The target is a PPC domain-containing protein from the Parcubacteria group. The site considered here is made mostly of strands, with a short helical turn and nearby loops, and it mixes aromatic, aliphatic and charged side chains. The structures and binding changes that follow all come from computation, and none has been measured in the lab.

Target sequence: MQVIASHGNQFVFNLARGEELFETLLSWCKENNIAGATLTGLGAADELELAYYHLPTQTYERHQINEEVEILSLNGNLGTLKGEKMLHIHGVFGKRDLSTFGGHLFRLRVSGACEIHLTVLPAPLNRSFDEKTGLNLLCRM

The starting design is a helical minibinder of 65 residues: SLEAYYRKALKNMTDEQADSYLNLLQKMIVASGKKDEDAIASFKAFMRALSKSDLKPKAYLQDPQ

Here is the predicted structure of the unmutated complex.
């Protein structure tokens, strides 16, 4: 992963072919002591795992995608859960026939490139378990 | 209560053991087509107990975001 630009609390990255989005970005955030951030992105991927959260069972319905897709939109944040940094990312993707699909993102391997814009926050985004939803929601400090 | 039972059980578990049990509960729910109400109740109670423990199983850190 290459840091293309850095301006105050703004960073632009280019992830290369074969890099995994979560591992690569989390590693950088840990090395640079990033407490909290928001992010957006776009690019191309050839392997990803998406999910739909089924609220009645409080479980994810996971889908493995093993084909070349456009990354039309990534939106997410960097938070902290039980003292561990974690990325929460949703995405919208385009197939070769231009149909679109999306969901909660668990894993993504970059194919062509993936461009990430990260905004560093002055404080951590804390998460805690919410019994009503079964999700680790952002919580007030 | 079922959560209270799991909180006691978790005191004697490793992260790896808790991860294995989480994956088992998820498999039971999927195998029933999400209709096994007892398995769903067990999963919810185990998630609540985990949230209050010091354990950090991989499936917990990845799944309920």
């Amino acid at each position: 992963m290459q840091v293309i630009a850095s301006h105050g609390n703004q960073f632009v990255f280019n992830l290369a072919r074969g890099e995994e989005l979560f591992e690569t970005l989390l590693s950088w955030c840990k090395e640079n002591n990033i407490a909290g951030a928001t992010l957006t992105g776009l690019g191309a991927a050839d392997e990803l795992e998406l999910a739909y959260y089924h609220l009645p069972t409080q479980t994810y319905e996971r889908h493995q995608i093993n084909e070349e897709v456009e990354i039309l939109s990534l939106n997410g944040n960097l938070g902290t859960l039980k003292g561990e940094k974690m990325l929460h990312i949703h995405g919208v993707f385009g197939k070769r026939d231009l149909s679109t699909f999306g969901g909660h993102l668990f894993r993504l391997r970059v194919s062509g490139a993936c461009e990430i814009h990260l905004t560093v926050l002055p404080a951590p985004l804390n998460r805690s378990f919410d019994e009503k939803t079964g999700l680790n929601l952002l919580c007030r400090m | 209560s079922l959560e209270a039972y799991y909180r006691k059980a978790l005191k004697n578990m490793t992260d790896e053991q808790a991860d294995s049990y989480l994956n088992l509960l998820q498999k039971m729910i999927v195998a029933s087509g999400k209709k096994d109400e007892d398995a769903i109740a067990s999963f919810k109670a185990f998630m609540r107990a985990l949230s209050k423990s010091d354990l950090k199983p991989k499936a917990y850190l990845q799944d309920p975001q």

Its second and third helices, with the loop between them, meet the target around Thr57 to Glu61, and the third helix continues past Phe129 and Glu131. The next loop and the fourth helix lie against target Leu81, Lys82 and Glu84, and the tail reaches Asn136, His88 and His104. Each round makes substitutions in the working design, the best so far, and is compared with it.

Round 1 makes F43H/Q62L, and the modelled interaction gets stronger. In the third helix, binder Phe43 rests on target Thr59, whereas the smaller, more polar histidine only grazes Gln58 and Thr59. Binder position 62, in the fourth helix, stays at the margin near target Phe106. Elsewhere, binder Asp63 gains contact with Phe106 and Pro64 with target Asn136, so the benefit may be indirect. Both substitutions enter the working design.

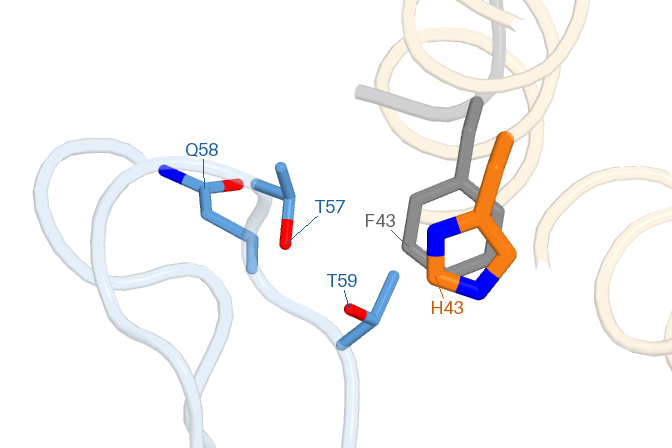
F43H beside target Thr57, Gln58 and Thr59, with the old side chain gray, the new one orange and target residues blue. Dashes in these pictures mark polar contacts in a single prediction; some don't hold up in repeat predictions, and the text doesn't count them.

Round 2, K56W/L61H/D63N, ranks far worse, and the binder can no longer be placed reliably. Binder Lys56 and Asp63 form salt bridges with target Glu84 and Arg62, respectively, while Leu61 lies against target Leu81 and Glu84. Removing those charges and making the leucine polar could each contribute.

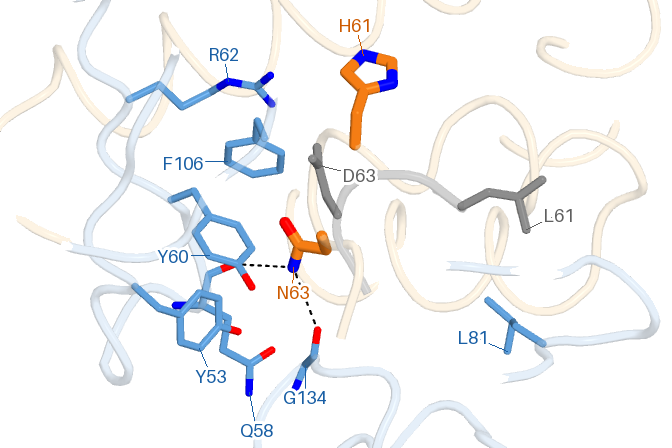
D63N and L61H with target residues including Arg62, Leu81 and Phe106.

In round 3, Y60F/P64F is expected to hurt badly and leaves the binding mode uncertain. Binder Tyr60 touches target Leu81 and Lys82 and hydrogen-bonds to Asn136, and phenylalanine lacks its hydroxyl. Binder Pro64 sits against target Met86 and Asn136, and replacing it frees the tail's backbone. The pair does not reveal which change matters.

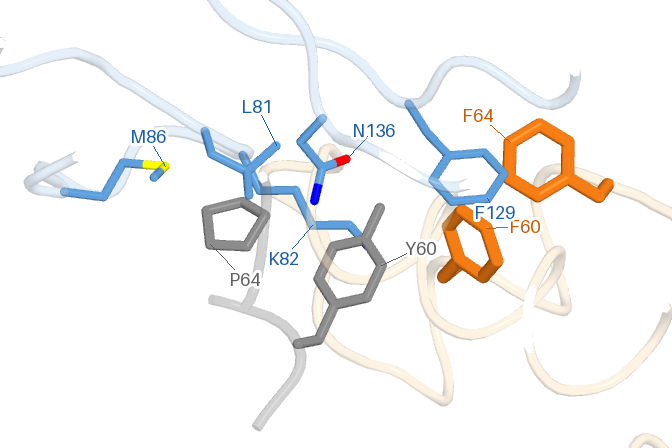
P64F and Y60F laid onto the earlier pose, near target Leu81, Lys82, Met86 and Asn136.

Round 4 tries R48N/L61P, which is predicted to bind far more weakly, with no dependable placement. Binder Arg48 lies against target Phe129 and pairs with Glu131, a salt bridge that short, neutral asparagine cannot make. Proline in place of binder Leu61 may also distort the fourth helix.

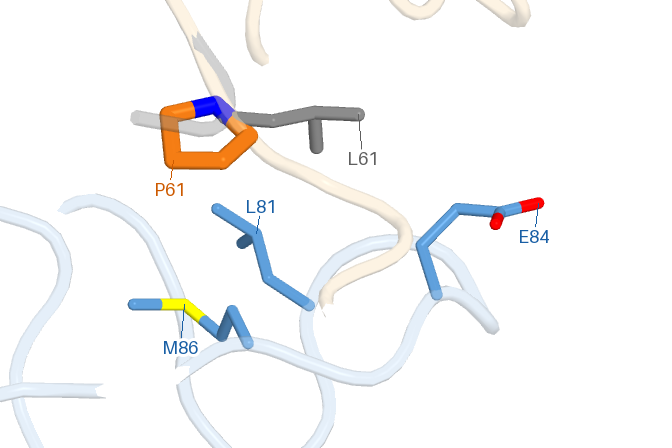
L61P laid onto the earlier pose, beside target Leu81, Glu84 and Met86.

With Q26D/K56M/P64V in round 5, the ranking falls sharply and no clear complex emerges. Binder Gln26, in the second helix, only brushes target Arg62. Methionine keeps much of the length of binder Lys56 but has no charge to offer target Glu84. That is a plausible cost, although valine also alters the tail beside target Asn136.

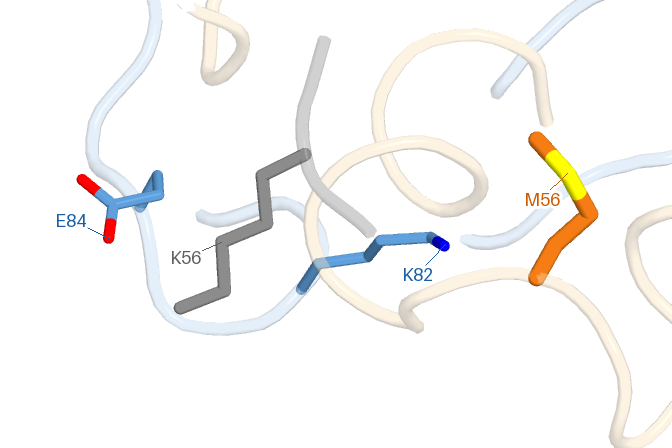
K56M laid onto the earlier pose, beside target Lys82 and Glu84.

Round 6, S53E/L55I/P64I, also ranks much worse and yields no trustworthy arrangement. The binder loop residues Ser53 and Leu55 hydrogen-bond to target Lys82 through their backbones. Any side chain could in principle keep such bonds, but new ones may bend the loop differently. Isoleucine at binder position 64 could likewise disturb the backbone bond to target Asn136.

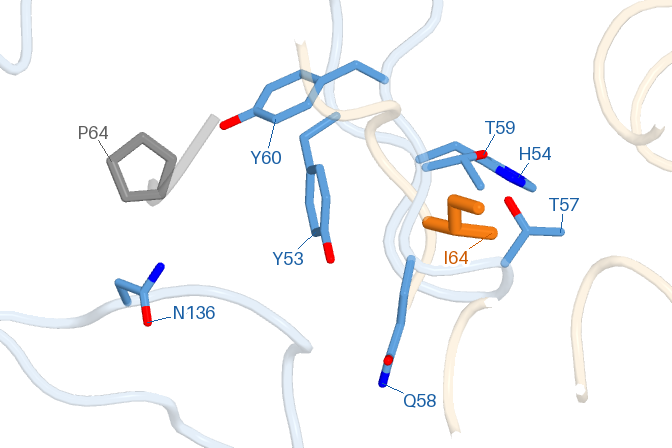
P64I laid onto the earlier pose, with target residues including Tyr53, Tyr60 and Asn136.

The modelled interaction gets far weaker in round 7, with M47D/L50W/Y60N, and the binder's position is unresolved. Aspartate puts a charge where binder Met47 meets the nonpolar ring of target Phe129. Tryptophan adds bulk at binder position 50, whose backbone bonds to target Lys82, and asparagine removes the ring that covers target Leu81.

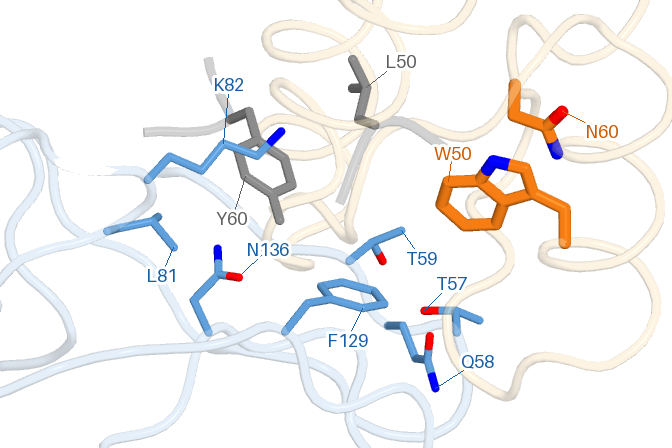
Y60N and L50W laid onto the earlier pose, with target Leu81, Lys82, Phe129 and Asn136.

Round 8 makes Q26E/K58S/D63N and is expected to hurt greatly, again without a reliable complex. Binder Gln26 is peripheral and Lys58 has no lasting target contact. Suspicion therefore falls on D63N, which keeps the side chain's shape but removes the charge facing target Arg62. Effects of the other substitutions on the binder's fold cannot be excluded.

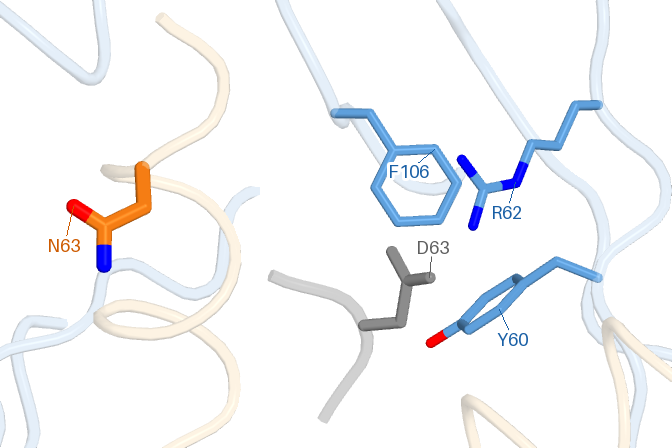
D63N laid onto the earlier pose, near target Tyr60, Arg62 and Phe106.

Round 9, R48Y/Q65V, ranks worse. Tyrosine at binder position 48 still touches target Phe129 and Glu131 but forms no salt bridge, and binder Lys52 loses its own bridge to Glu131. At the binder's end, valine adds contact with target Met86 and Arg127 and a backbone bond to target Tyr60, but gives up glutamine's hydrogen bond to His104. The new contacts apparently do not repay the lost polar ones.

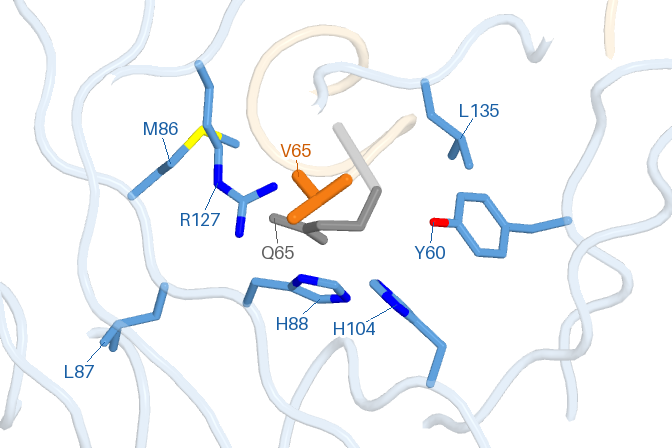
Q65V among target residues including Met86, His88, His104 and Arg127.

For S51A/S53V, in round 10, predicted binding is much weaker and the docking is uncertain. Binder Ser51 touches target Phe129, and Ser53 belongs to the loop that holds target Lys82. Both lose a hydroxyl, and branched valine may suit the loop's shape poorly.

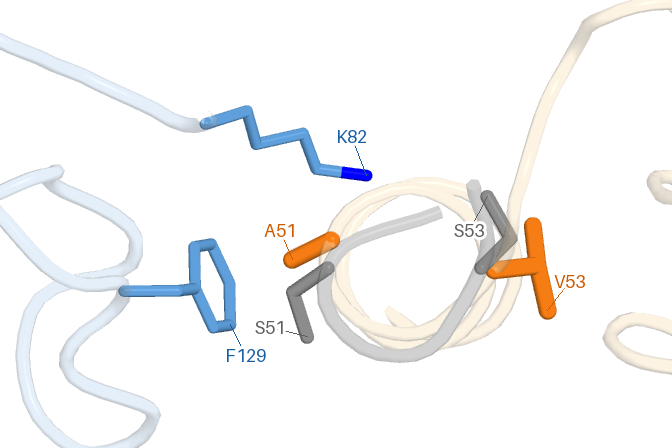
S51A and S53V laid onto the earlier pose, beside target Lys82 and Phe129.

Round 11 brings I40L/M47F/R48A to the third helix and ranks far worse, with no settled binding mode. Leucine reshapes the contact with target Thr57, and a rigid ring replaces flexible methionine against target Phe129. Alanine abandons the salt bridge to target Glu131, perhaps the clearest chemical loss.

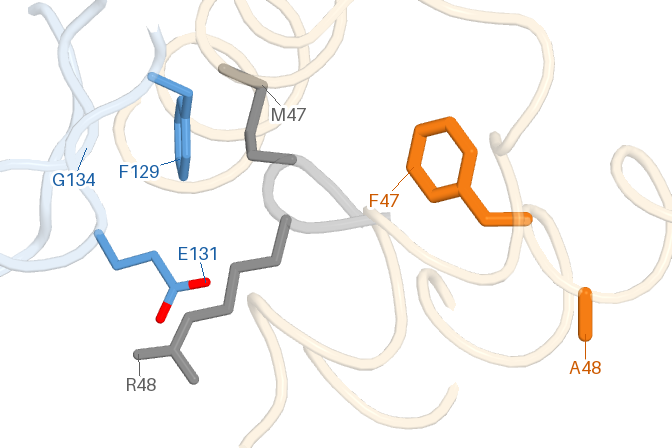
R48A and M47F laid onto the earlier pose, near target Phe129, Glu131 and Gly134.

Round 12 makes K34Y/R48K/P64F, and the design is predicted to bind far more tightly. Binder Lys34 has no steady partner in the working design, whereas tyrosine reaches from that loop to target His54, Thr57 and Glu61. Lys48 preserves arginine's contacts, including the bridge to target Glu131. Phe64 trades target Met86 for the ring of Tyr53 while keeping the backbone bond to Asn136. Binder His43 also settles against target Gln58 and Thr59 and hydrogen-bonds to the Gln58 backbone, although Lys52 loses its salt bridge.

The new aromatic contacts are a likely source of the gain, but no substitution is tested alone. Since P64F is accommodated here, the lost tyrosine hydroxyl becomes the stronger suspect in round 3. All three substitutions are carried forward.

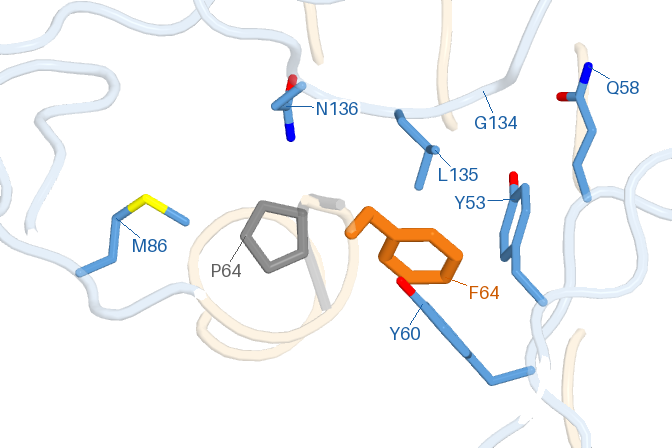
P64F with target residues including Tyr53, Met86 and Asn136.

In round 13, Y34L/K48R/L55K is expected to hurt severely, and the binder finds no reliable position. Leucine cannot offer the broad ring that binder Tyr34 sets against target His54, Thr57 and Glu61. Arginine keeps the charge at binder position 48, while Lys55 adds a positive charge near target Lys82, which may repel it.

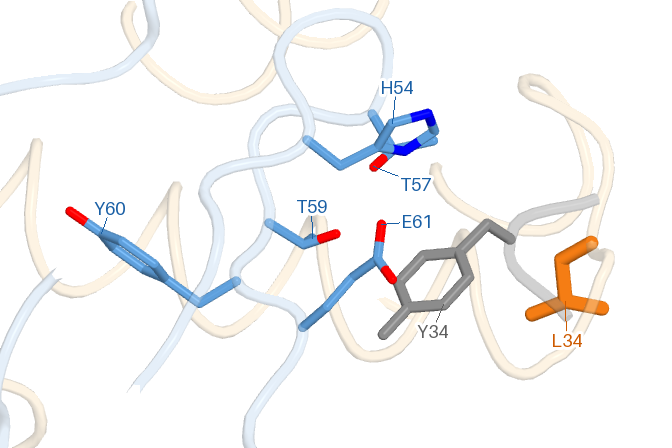
Y34L laid onto the earlier pose, near target His54, Thr57 and Glu61.

Round 14, H43Y/K48R, makes the modelled interaction much weaker, though most contacts survive. Binder Tyr43 keeps the hydrogen bond to the target Gln58 backbone but no longer nestles against that residue. Arg48 keeps the bridge to target Glu131 but leaves Phe129. Binder Lys52 regains its bridge, while Leu61 loses touch with target Lys82. The larger side chains may fit less closely, but these shifts hardly explain so large a drop.

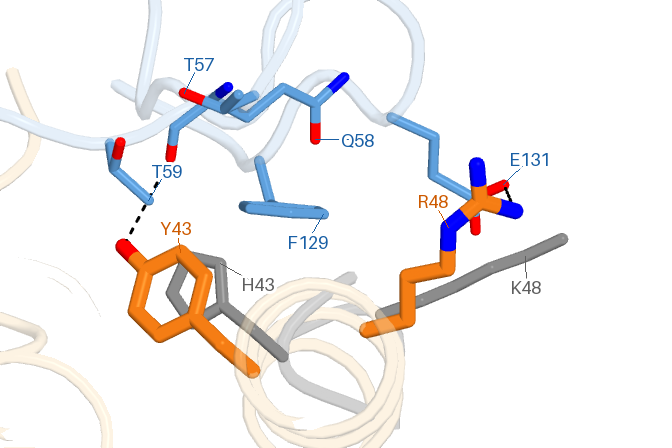
H43Y and K48R with target Gln58, Thr59, Phe129 and Glu131.

L55W/K56T/D63F, in round 15, ranks far worse and gives no credible placement. Tryptophan enlarges the binder loop beside target Lys82, and the other substitutions remove the charges paired with target Glu84 and Arg62. A ring at binder position 63 might suit target Phe106, but no benefit shows in this combination.

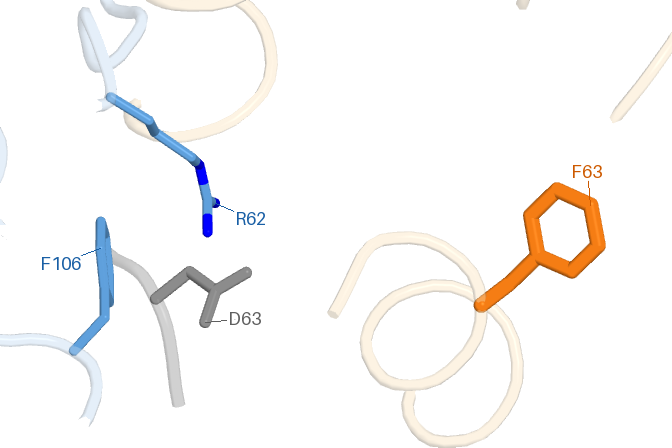
D63F laid onto the earlier pose, beside target Arg62 and Phe106.

Round 16 makes S53T/L55I, which is predicted to bind much more weakly and cannot be docked with confidence. Both changes look conservative, yet both put a branch next to the backbone in the loop that bonds to target Lys82. Together with rounds 6 and 10, this suggests that the loop tolerates such branching poorly.

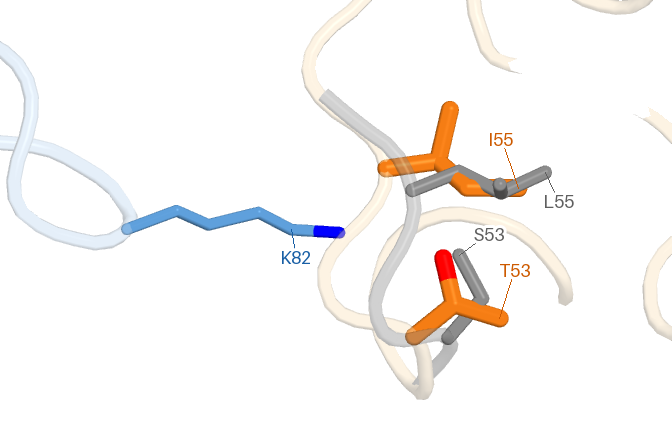
S53T and L55I laid onto the earlier pose, beside target Lys82.

Round 17, S51A/Y60Q/L62V, ranks much worse. Binder Ala51 still touches target Phe129, and Val62 remains marginal. Binder Tyr60 spans target Leu81, Lys82, Phe129 and Asn136, but of this packing glutamine retains only Leu81. It gains a hydrogen bond to Lys82 and loses the side-chain bond to Asn136, while binder His43 and Leu61 also lose contacts. The missing tyrosine is the likeliest cause.

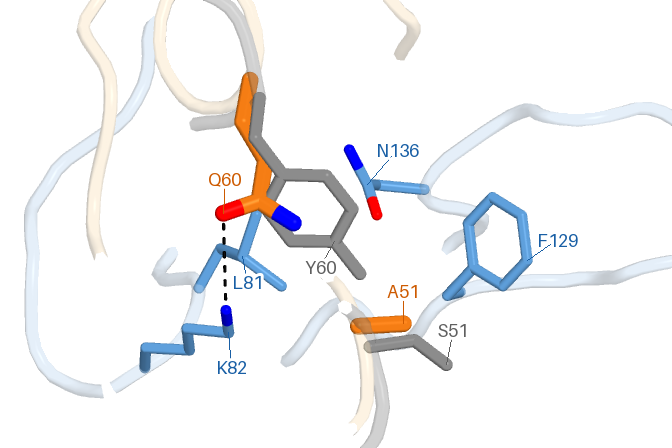
Y60Q and S51A with target Leu81, Lys82, Phe129 and Asn136.

The best design overall comes from round 12 and carries K34Y/F43H/R48K/Q62L/P64F. It ranks far better than the start, and its interface is predicted with confidence.

Final sequence: SLEAYYRKALKNMTDEQADSYLNLLQKMIVASGYKDEDAIASHKAFMKALSKSDLKPKAYLLDFQ

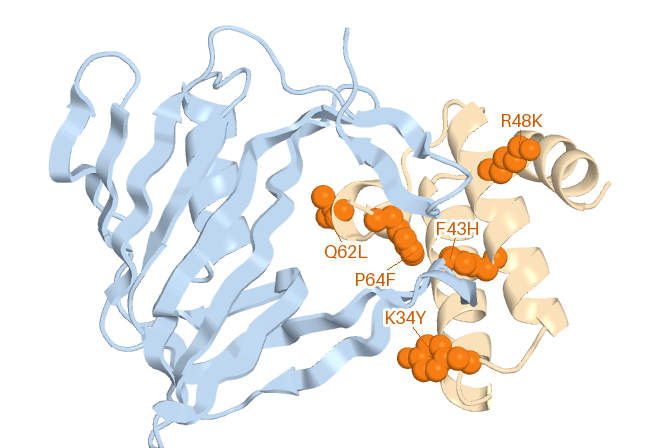
The final complex, with the target pale blue, the binder pale orange and side chains that differ from the start as orange spheres.

For this target, the predictions favor aromatic side chains at several points, with the caution that substitutions were always assessed in groups. Binder Tyr34 covers target His54, Thr57 and Glu61, binder Phe64 meets target Tyr53, and binder Tyr60 combines broad packing with hydrogen bonding to target Asn136. Nonpolar binder residues fill in around them: Ile29 and Ile40 at target Thr57, Met47 at Phe129 and Leu61 at Leu81. The favored polar partners are binder His43 for the target Gln58 backbone and binder Gln65 for target His104.

The predictions also favor complementary charges, with binder Lys48 facing target Glu131, Lys56 facing Glu84 and Asp63 facing Arg62. Target Lys82 is held by the backbone of binder positions 50, 53 and 55, where leucine, serine and leucine remain the preferred residues. The changes to avoid, on this computed evidence, are neutralizing those salt bridges, replacing binder Tyr60, and adding branching or bulk to the loop around target Lys82.